# Designing a minibinder for an antibiotic biosynthesis monooxygenase

The target is an antibiotic biosynthesis monooxygenase from Acidimicrobiia.

Target sequence: MAESIIVTGVIDIDPDQREAAIAATHTVMEATRAEDGCELYVFSADTADQGRFYVSEQWRDQAAMDAHMASPHLAAFMGAMGEFGVKSASLTKWTGATAEKLM

Starting binder sequence: QEAKKKRQEKKKAKVIERFEELFEEALKKFKKAMKKVKKSKGSKKTKKKKLKKVAQKGIRNLIFLILMLLMMLLYFDNQQ

Structure prediction before any mutation:
């Protein structure tokens, strides 16, 4: 039974920067989805809160996640996000869960 | 093991190097934005207000980069 690493996050930015942030997320999602061991990587913009974003990630193992954390595209995204007036960021890593597909 | 620790230190070194570049670029952009406001047309009061806004955004960006670097270094030190 394979146990993937799940990451969930909430990021709040300056609402005026919403569209620029969306554009930056497209770049990092494309690069990250090409990484070995990336099983899911998606940013979602909150439809009611113009400055709120969610991230959902799934990694095959810790080595895959470590490579991602050291990647140049993540560093570039961090640089871009700094310009969007990040107010808060919360990321949570989940381990030890087993998956049951319902559909 | 020593091999695993060495690989993690290599990743930390790459992250530090990338953030040094990000920090230098952020400083360059901050200086350029301040210069642009100083050269712009407008009243002394309007320019002062714009300079304050640019400074606040620039400082926030730099603090964000420092905090992100610290978080990334802590990640590699022991969190896996």
């Amino acid at each position: 039974m394979a146990e993937s690493i799940i990451v969930t996050g909430v990021i709040d930015i300056d609402p005026d920067q919403r569209e620029a942030a969306i554009a930056a997320t497209h770049t990092v999602m494309e690069a990250t989805r090409a990484e070995d061991g990336c099983e899911l990587y998606v940013f979602s913009a909150d439809t009611a809160d113009q400055g709120r974003f969610y991230v959902s990630e799934q990694w095959r193992d810790q080595a895959a996640m470590d490579a991602h954390m050291a990647s140049p595209h993540l560093a570039a995204f961090m640089g871009a996000m700094g310009e969007f007036g990040v107010k808060s960021a919360s990321l949570t890593k989940w381990t030890g869960a087993t998956a049951e597909k319902l559909m | 093991q020593e091999a695993k620790k060495k690989r993690q230190e290599k990743k930390k070194a790459k992250v530090i190097e990338r953030f040094e570049e990000l920090f230098e670029e952020a400083l360059k952009k901050f200086k350029k934005a301040m210069k642009k406001v100083k050269k712009s047309k407008g009243s002394k009061k309007t320019k002062k207000k714009k300079l304050k806004k640019v400074a606040q955004k620039g400082i926030r960006n730099l603090i964000f980069l420092i905090l992100m670097l610290l978080m990334m270094l802590l990640y590699f030190d022991n969190q896996q």

All structures and binding effects described here come from computer modelling, and none has been checked by experiment.

## Around target residues Q62 to A75

In the binder's first helix, R18 hydrogen-bonds to the backbone of target A70 and lies against S71, P72 and A75. In its second helix, Q79 only grazes target K93. What do R18N and Q79R do together?

Prediction: The pair is expected to boost binding, and this variant becomes the working design. N18 keeps the hydrogen bond and the contacts with P72 and A75, while R79 meets target Q62. Binder K14 gains a contact with target A70 as F76 loses one. A shorter side chain apparently suffices at 18, but neither mutation can be credited separately.

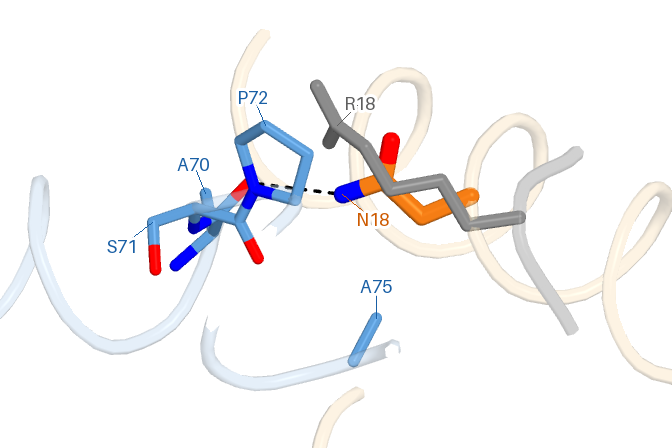
R18N beside target A70, S71, P72 and A75, with the old side chain in gray, the new one in orange and target residues in blue. Dashes in these pictures mark polar contacts in a single prediction; the text counts only contacts that most of the models share.

Binder K11, in the first helix, now rests against target A67 and A70. How does K11L fare?

Prediction: The variant is superior by the score, so L11 joins the working design. The leucine contacts target D66 and A70, and binder R7 now touches target A63 and hydrogen-bonds to its backbone. Alanines offer small nonpolar surfaces, which leucine probably covers better than a flexible, charged lysine.

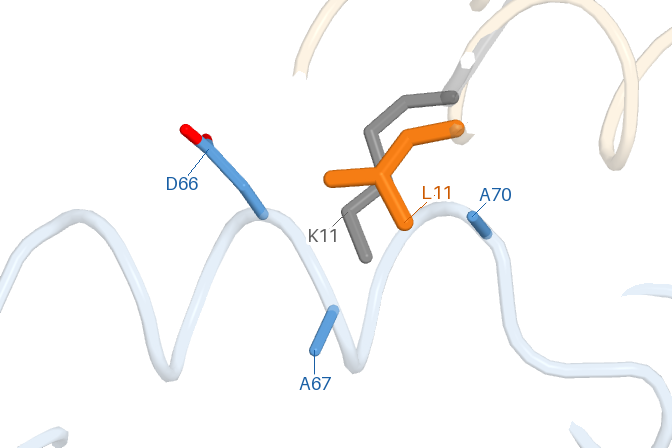
K11L with target D66, A67 and A70.

One helical turn away, binder Q8 forms a hydrogen bond with target D66. What follows from Q8L?

Prediction: Leucine is predicted to boost binding, and it is carried forward. L8 packs against D66 without the hydrogen bond. An exposed hydrogen bond competes with water and may be worth little, whereas leucine could extend the nonpolar patch beside binder L11.

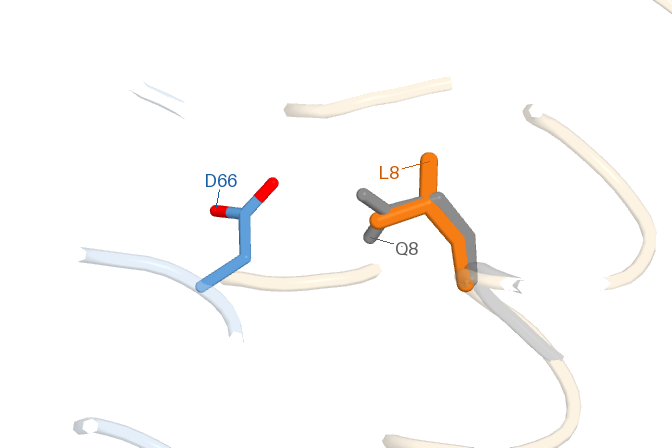
Q8L with target D66.

Binder F19, in the first helix, touches target M78, and M72, in the second, touches target M69 and M78. What is the effect of F19Y with M72T?

Prediction: The score is about level, and the working design stays. Y19 shifts to target A75, and T72 hardly reaches M69. Among other shifts, binder R7 trades its bond to target A63 for a salt bridge with D66, and R79 hydrogen-bonds to target Q62. These polar gains may offset the lost methionine packing.

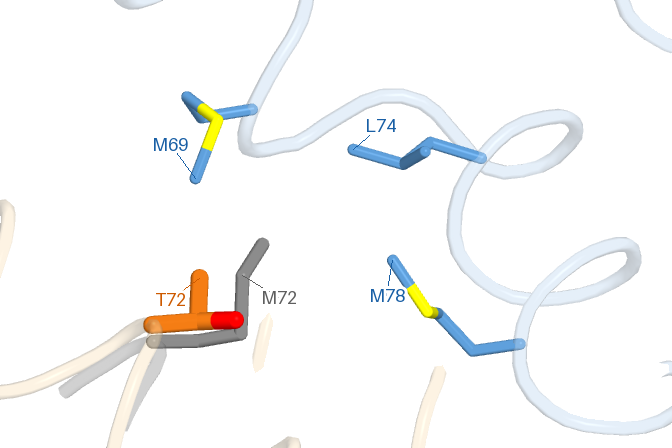
M72T with target M69, L74 and M78.

Binder R7 touches target A63 and bonds to its backbone, while L11 covers target D66, A67 and A70. How do R7Q and L11V compare?

Prediction: Together they are expected to diminish binding sharply, and both are dropped. Q7 has no lasting target contact, and V11 reaches only D66. Binder L8 and Y75 also stop packing on D66, and F76 leaves target M69. The shorter side chains seem to loosen this whole end of the interface, though each one's share is unknown.

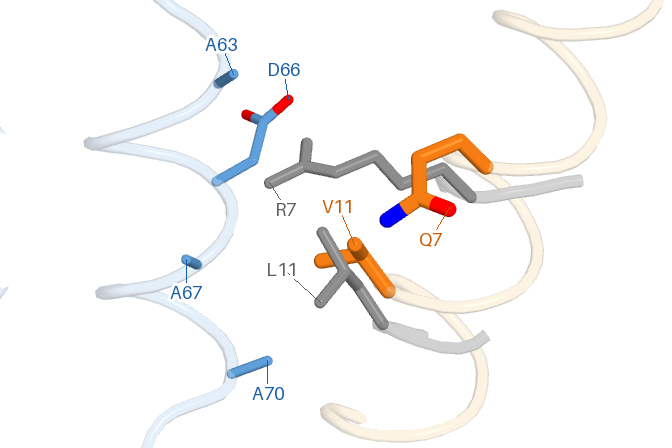
L11V and R7Q with target A63, D66, A67 and A70.

## Target M78 and the binder's first helix

From the second helix, binder M68 leans on target M78. What happens with M68L?

Prediction: Computed binding is essentially unchanged, so M68 remains. L68 also contacts M78, suggesting that either hydrophobic side chain serves. Nearby, binder F19 moves from M78 to target A75, while L22 and F64 lose their contacts with target G79 and V86, respectively.

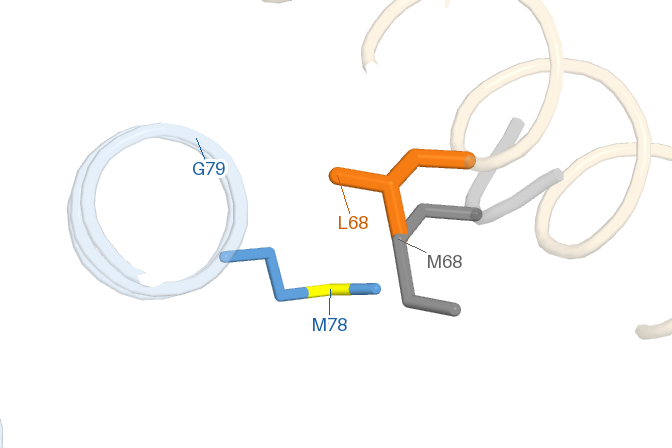
M68L with target M78 and G79.

Binder E20 sits in the first helix with no consistent target contact. Does E20A matter?

Prediction: The variant scores much the same and is not kept. A20 makes no regular contact either, which probably explains why removing the negative charge has so little effect.

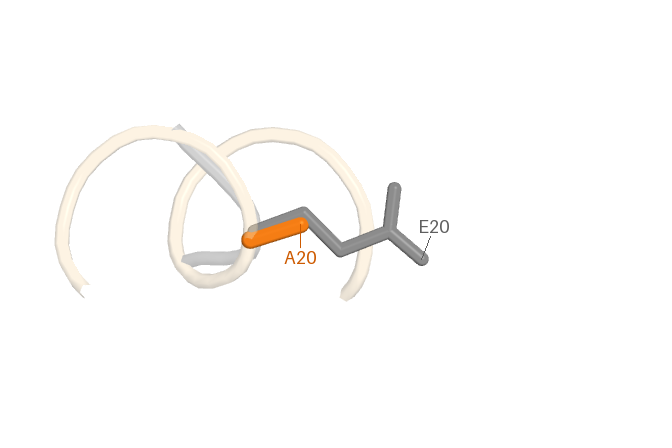
E20A, with no target residue near enough to be drawn.

Binder K14 lies against target A70. What does K14L do?

Prediction: No clear change in binding is predicted, and K14 stays. L14 only brushes A70. The same substitution helped at binder position 11, but here leucine seems to find little surface to cover.

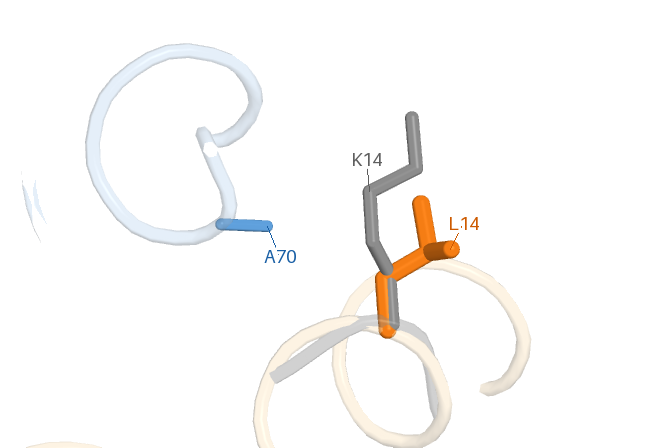
K14L with target A70.

What about K14Q, at the same contact with target A70, combined with V54L, at a second-helix binder position that has no stable target contact?

Prediction: The pair roughly ties with the working design and is set aside. Q14 preserves the A70 contact, and L54 remains out of steady reach of the target. Taken with the leucine result, this suggests that position 14 needs no positive charge.

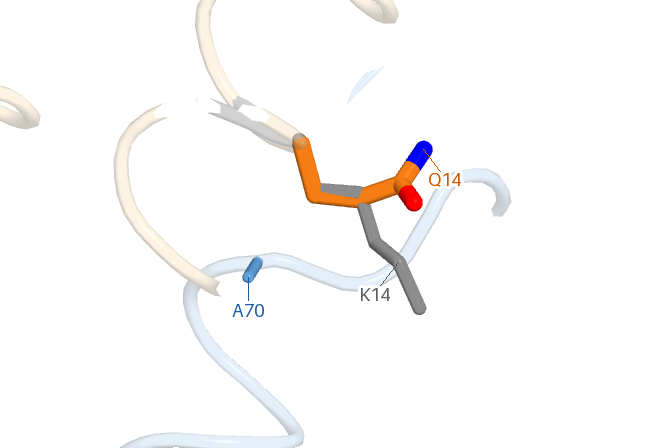
K14Q with target A70.

## The binder's second helix

In the working design, binder R79 packs against target Q62 and D66 and forms a salt bridge with D66. How does R79T fare?

Prediction: Threonine is inferior by the score, so R79 is retained. T79 touches Q62 but loses D66 altogether. It likely lacks both the length and the positive charge needed to engage the aspartate.

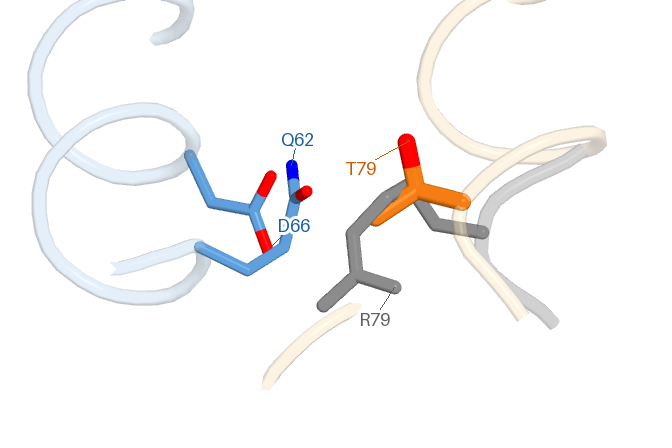
R79T with target Q62 and D66.

Binder F76 sets its ring against target D66 and M69. What comes of F76Y?

Prediction: Modelled binding holds about steady, and F76 stays. Y76 keeps both contacts and adds hydrogen bonds to the backbone of target D66 and A70. These may merely repay the cost of taking the hydroxyl out of water.

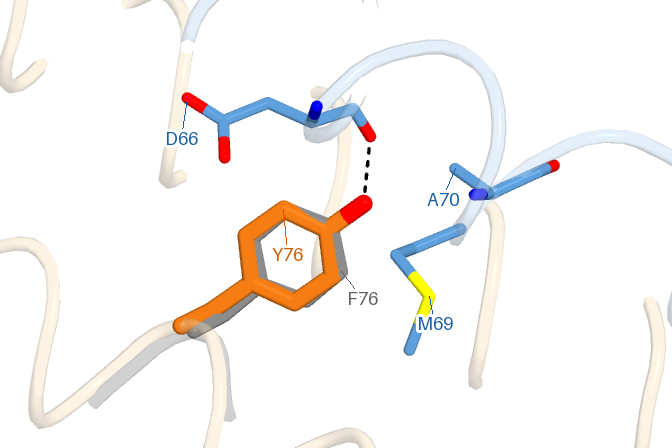
F76Y with target D66, M69 and A70.

Binder L65 makes only glancing contact with target M78 and G79. What is the result of L65Y?

Prediction: The score hardly moves, leaving the working design as it is. Y65 settles against G79. Binder F19 switches from M78 to target A75 and L22 gains target A76, but K14 and N18 lose their hold on target A70 and A75, respectively. The larger ring appears to redistribute packing without improving it.

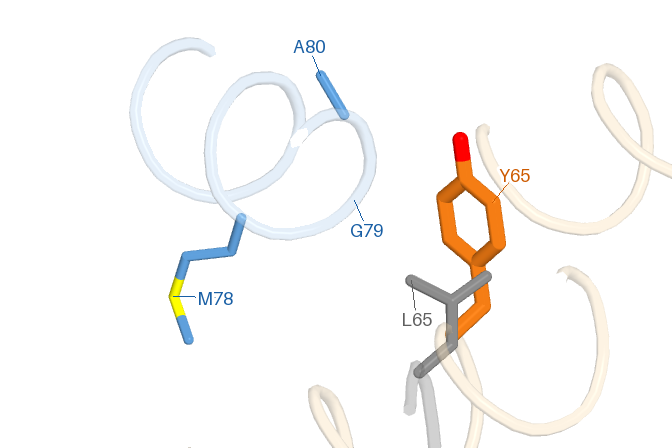
L65Y with target M78, G79 and A80.

Binder Y75 hydrogen-bonds to target Q62 and D66 and packs against D66 and M69. What does Y75H change?

Prediction: The effect on binding is predicted to be negligible, and Y75 remains. H75 keeps the D66 hydrogen bond and the M69 contact but loses Q62. Binder F64 picks up target M78, while M72 moves from M78 to target L74. A smaller polar ring may thus do the essential work here.

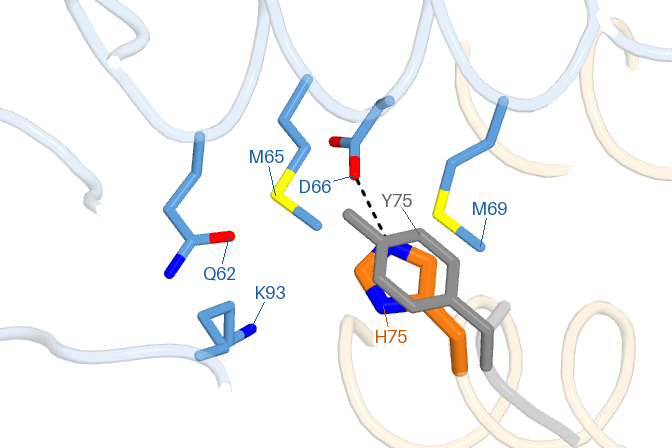
Y75H with target Q62, M65, D66, M69 and K93.

Binder R79 contacts target Q62 and pairs its charge with target D66. How does R79Y compare?

Prediction: This mutation is expected to diminish binding and is discarded. Y79 touches both residues and hydrogen-bonds to D66, but cannot form a salt bridge. Binder L8 also loses D66, and L11 loses target A67. Since threonine and tyrosine both fall short, arginine's charge probably matters beyond its reach.

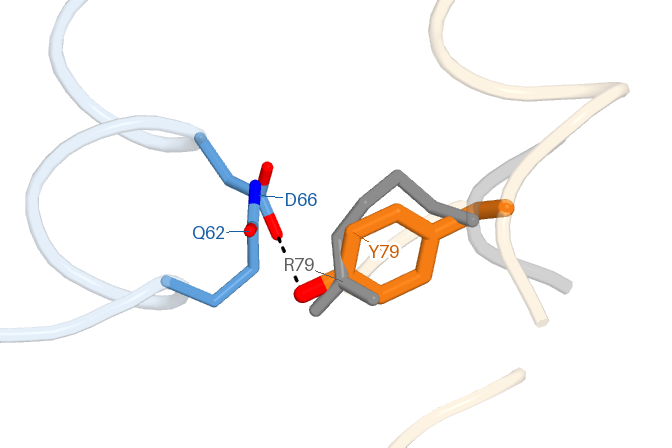
R79Y with target Q62 and D66.

## Both binder helices, from target D66 to V86

Binder L11 spans target D66, A67 and A70, while F64 rests on target M81, G82 and V86. What do L11A and F64Y do together?

Prediction: By the score the variant is inferior, and neither mutation is kept. A11 scarcely touches A70, and binder R7 loses its bond to the backbone of target A63. Y64 keeps G82 and gains contact and a backbone hydrogen bond with target M78, but gives up M81 and V86. Lost nonpolar packing at either position could be responsible.

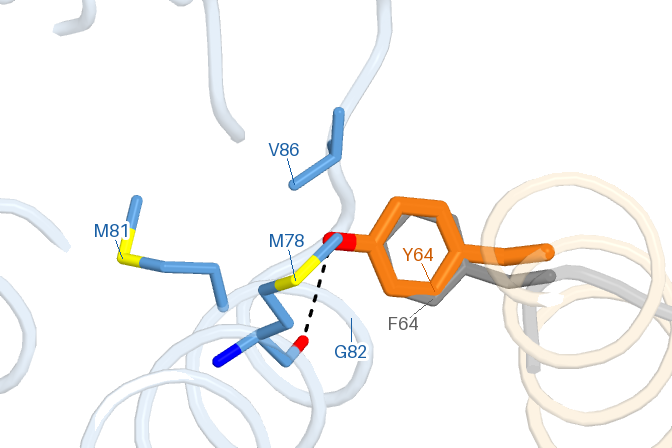
F64Y with target M78, M81, G82 and V86.

Binder L65 skims target M78 and G79. What happens with L65A?

Prediction: Computed binding is much as before, so L65 stays. A65 has no persistent target contact. Binder F19 shifts from M78 to target A75, L22 shifts from G79 to target A76, and K29 loses its salt bridge with target E83. With alanine, leucine and tyrosine all faring alike, position 65 seems to contribute little.

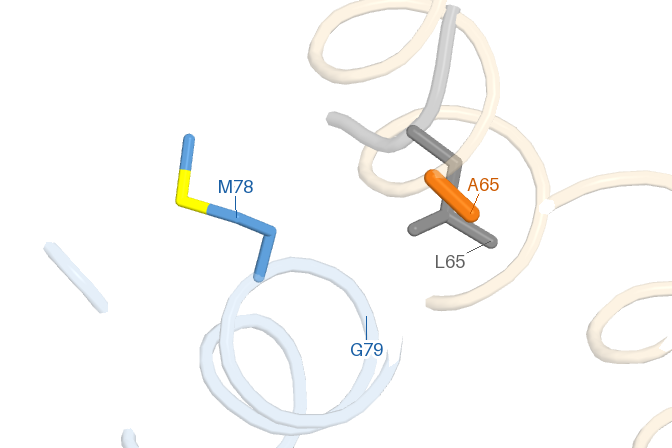
L65A with target M78 and G79.

## What the target wants from a binder

The best design carries Q8L, K11L, R18N and Q79R. It is far superior to the start by the score, and its interface is modelled with confidence.

Final binder sequence: QEAKKKRLEKLKAKVIENFEELFEEALKKFKKAMKKVKKSKGSKKTKKKKLKKVAQKGIRNLIFLILMLLMMLLYFDNRQ

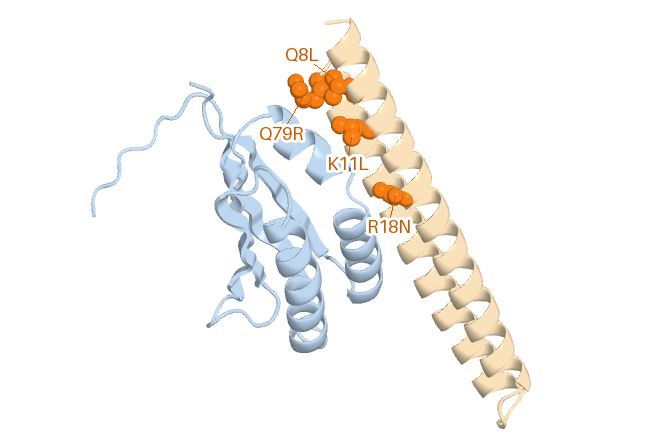
The whole final complex, with the target in pale blue, the binder in pale orange and side chains that differ from the start as orange spheres.

The predictions favor a mix of nonpolar cover and charge around target D66. Leucines at binder positions 8 and 11 pack on the stretch from D66 to A70, and arginine at 79 supplies a long, positive partner for D66. Binder R7 and N18 hydrogen-bond to the target backbone at A63 and A70, though neither was varied alone.

Against target M69, the models accept an aromatic ring at binder position 76 and a hydrogen-bonding ring at 75. Binder F19, M68, M72 and F64 give hydrophobic cover to target M78, M81 and V86, with some latitude at 19, 68 and 72. Positions 14, 20, 54 and 65 appear tolerant of the substitutions tried.

The predictions argue against replacing R79 with a neutral residue. They also caution against shrinking L11, although both such variants carried a second mutation, R7Q or F64Y, that may share the blame. An added hydrogen bond is not enough by itself: what the models favor is close nonpolar packing near the target's alanines and a salt bridge to its D66.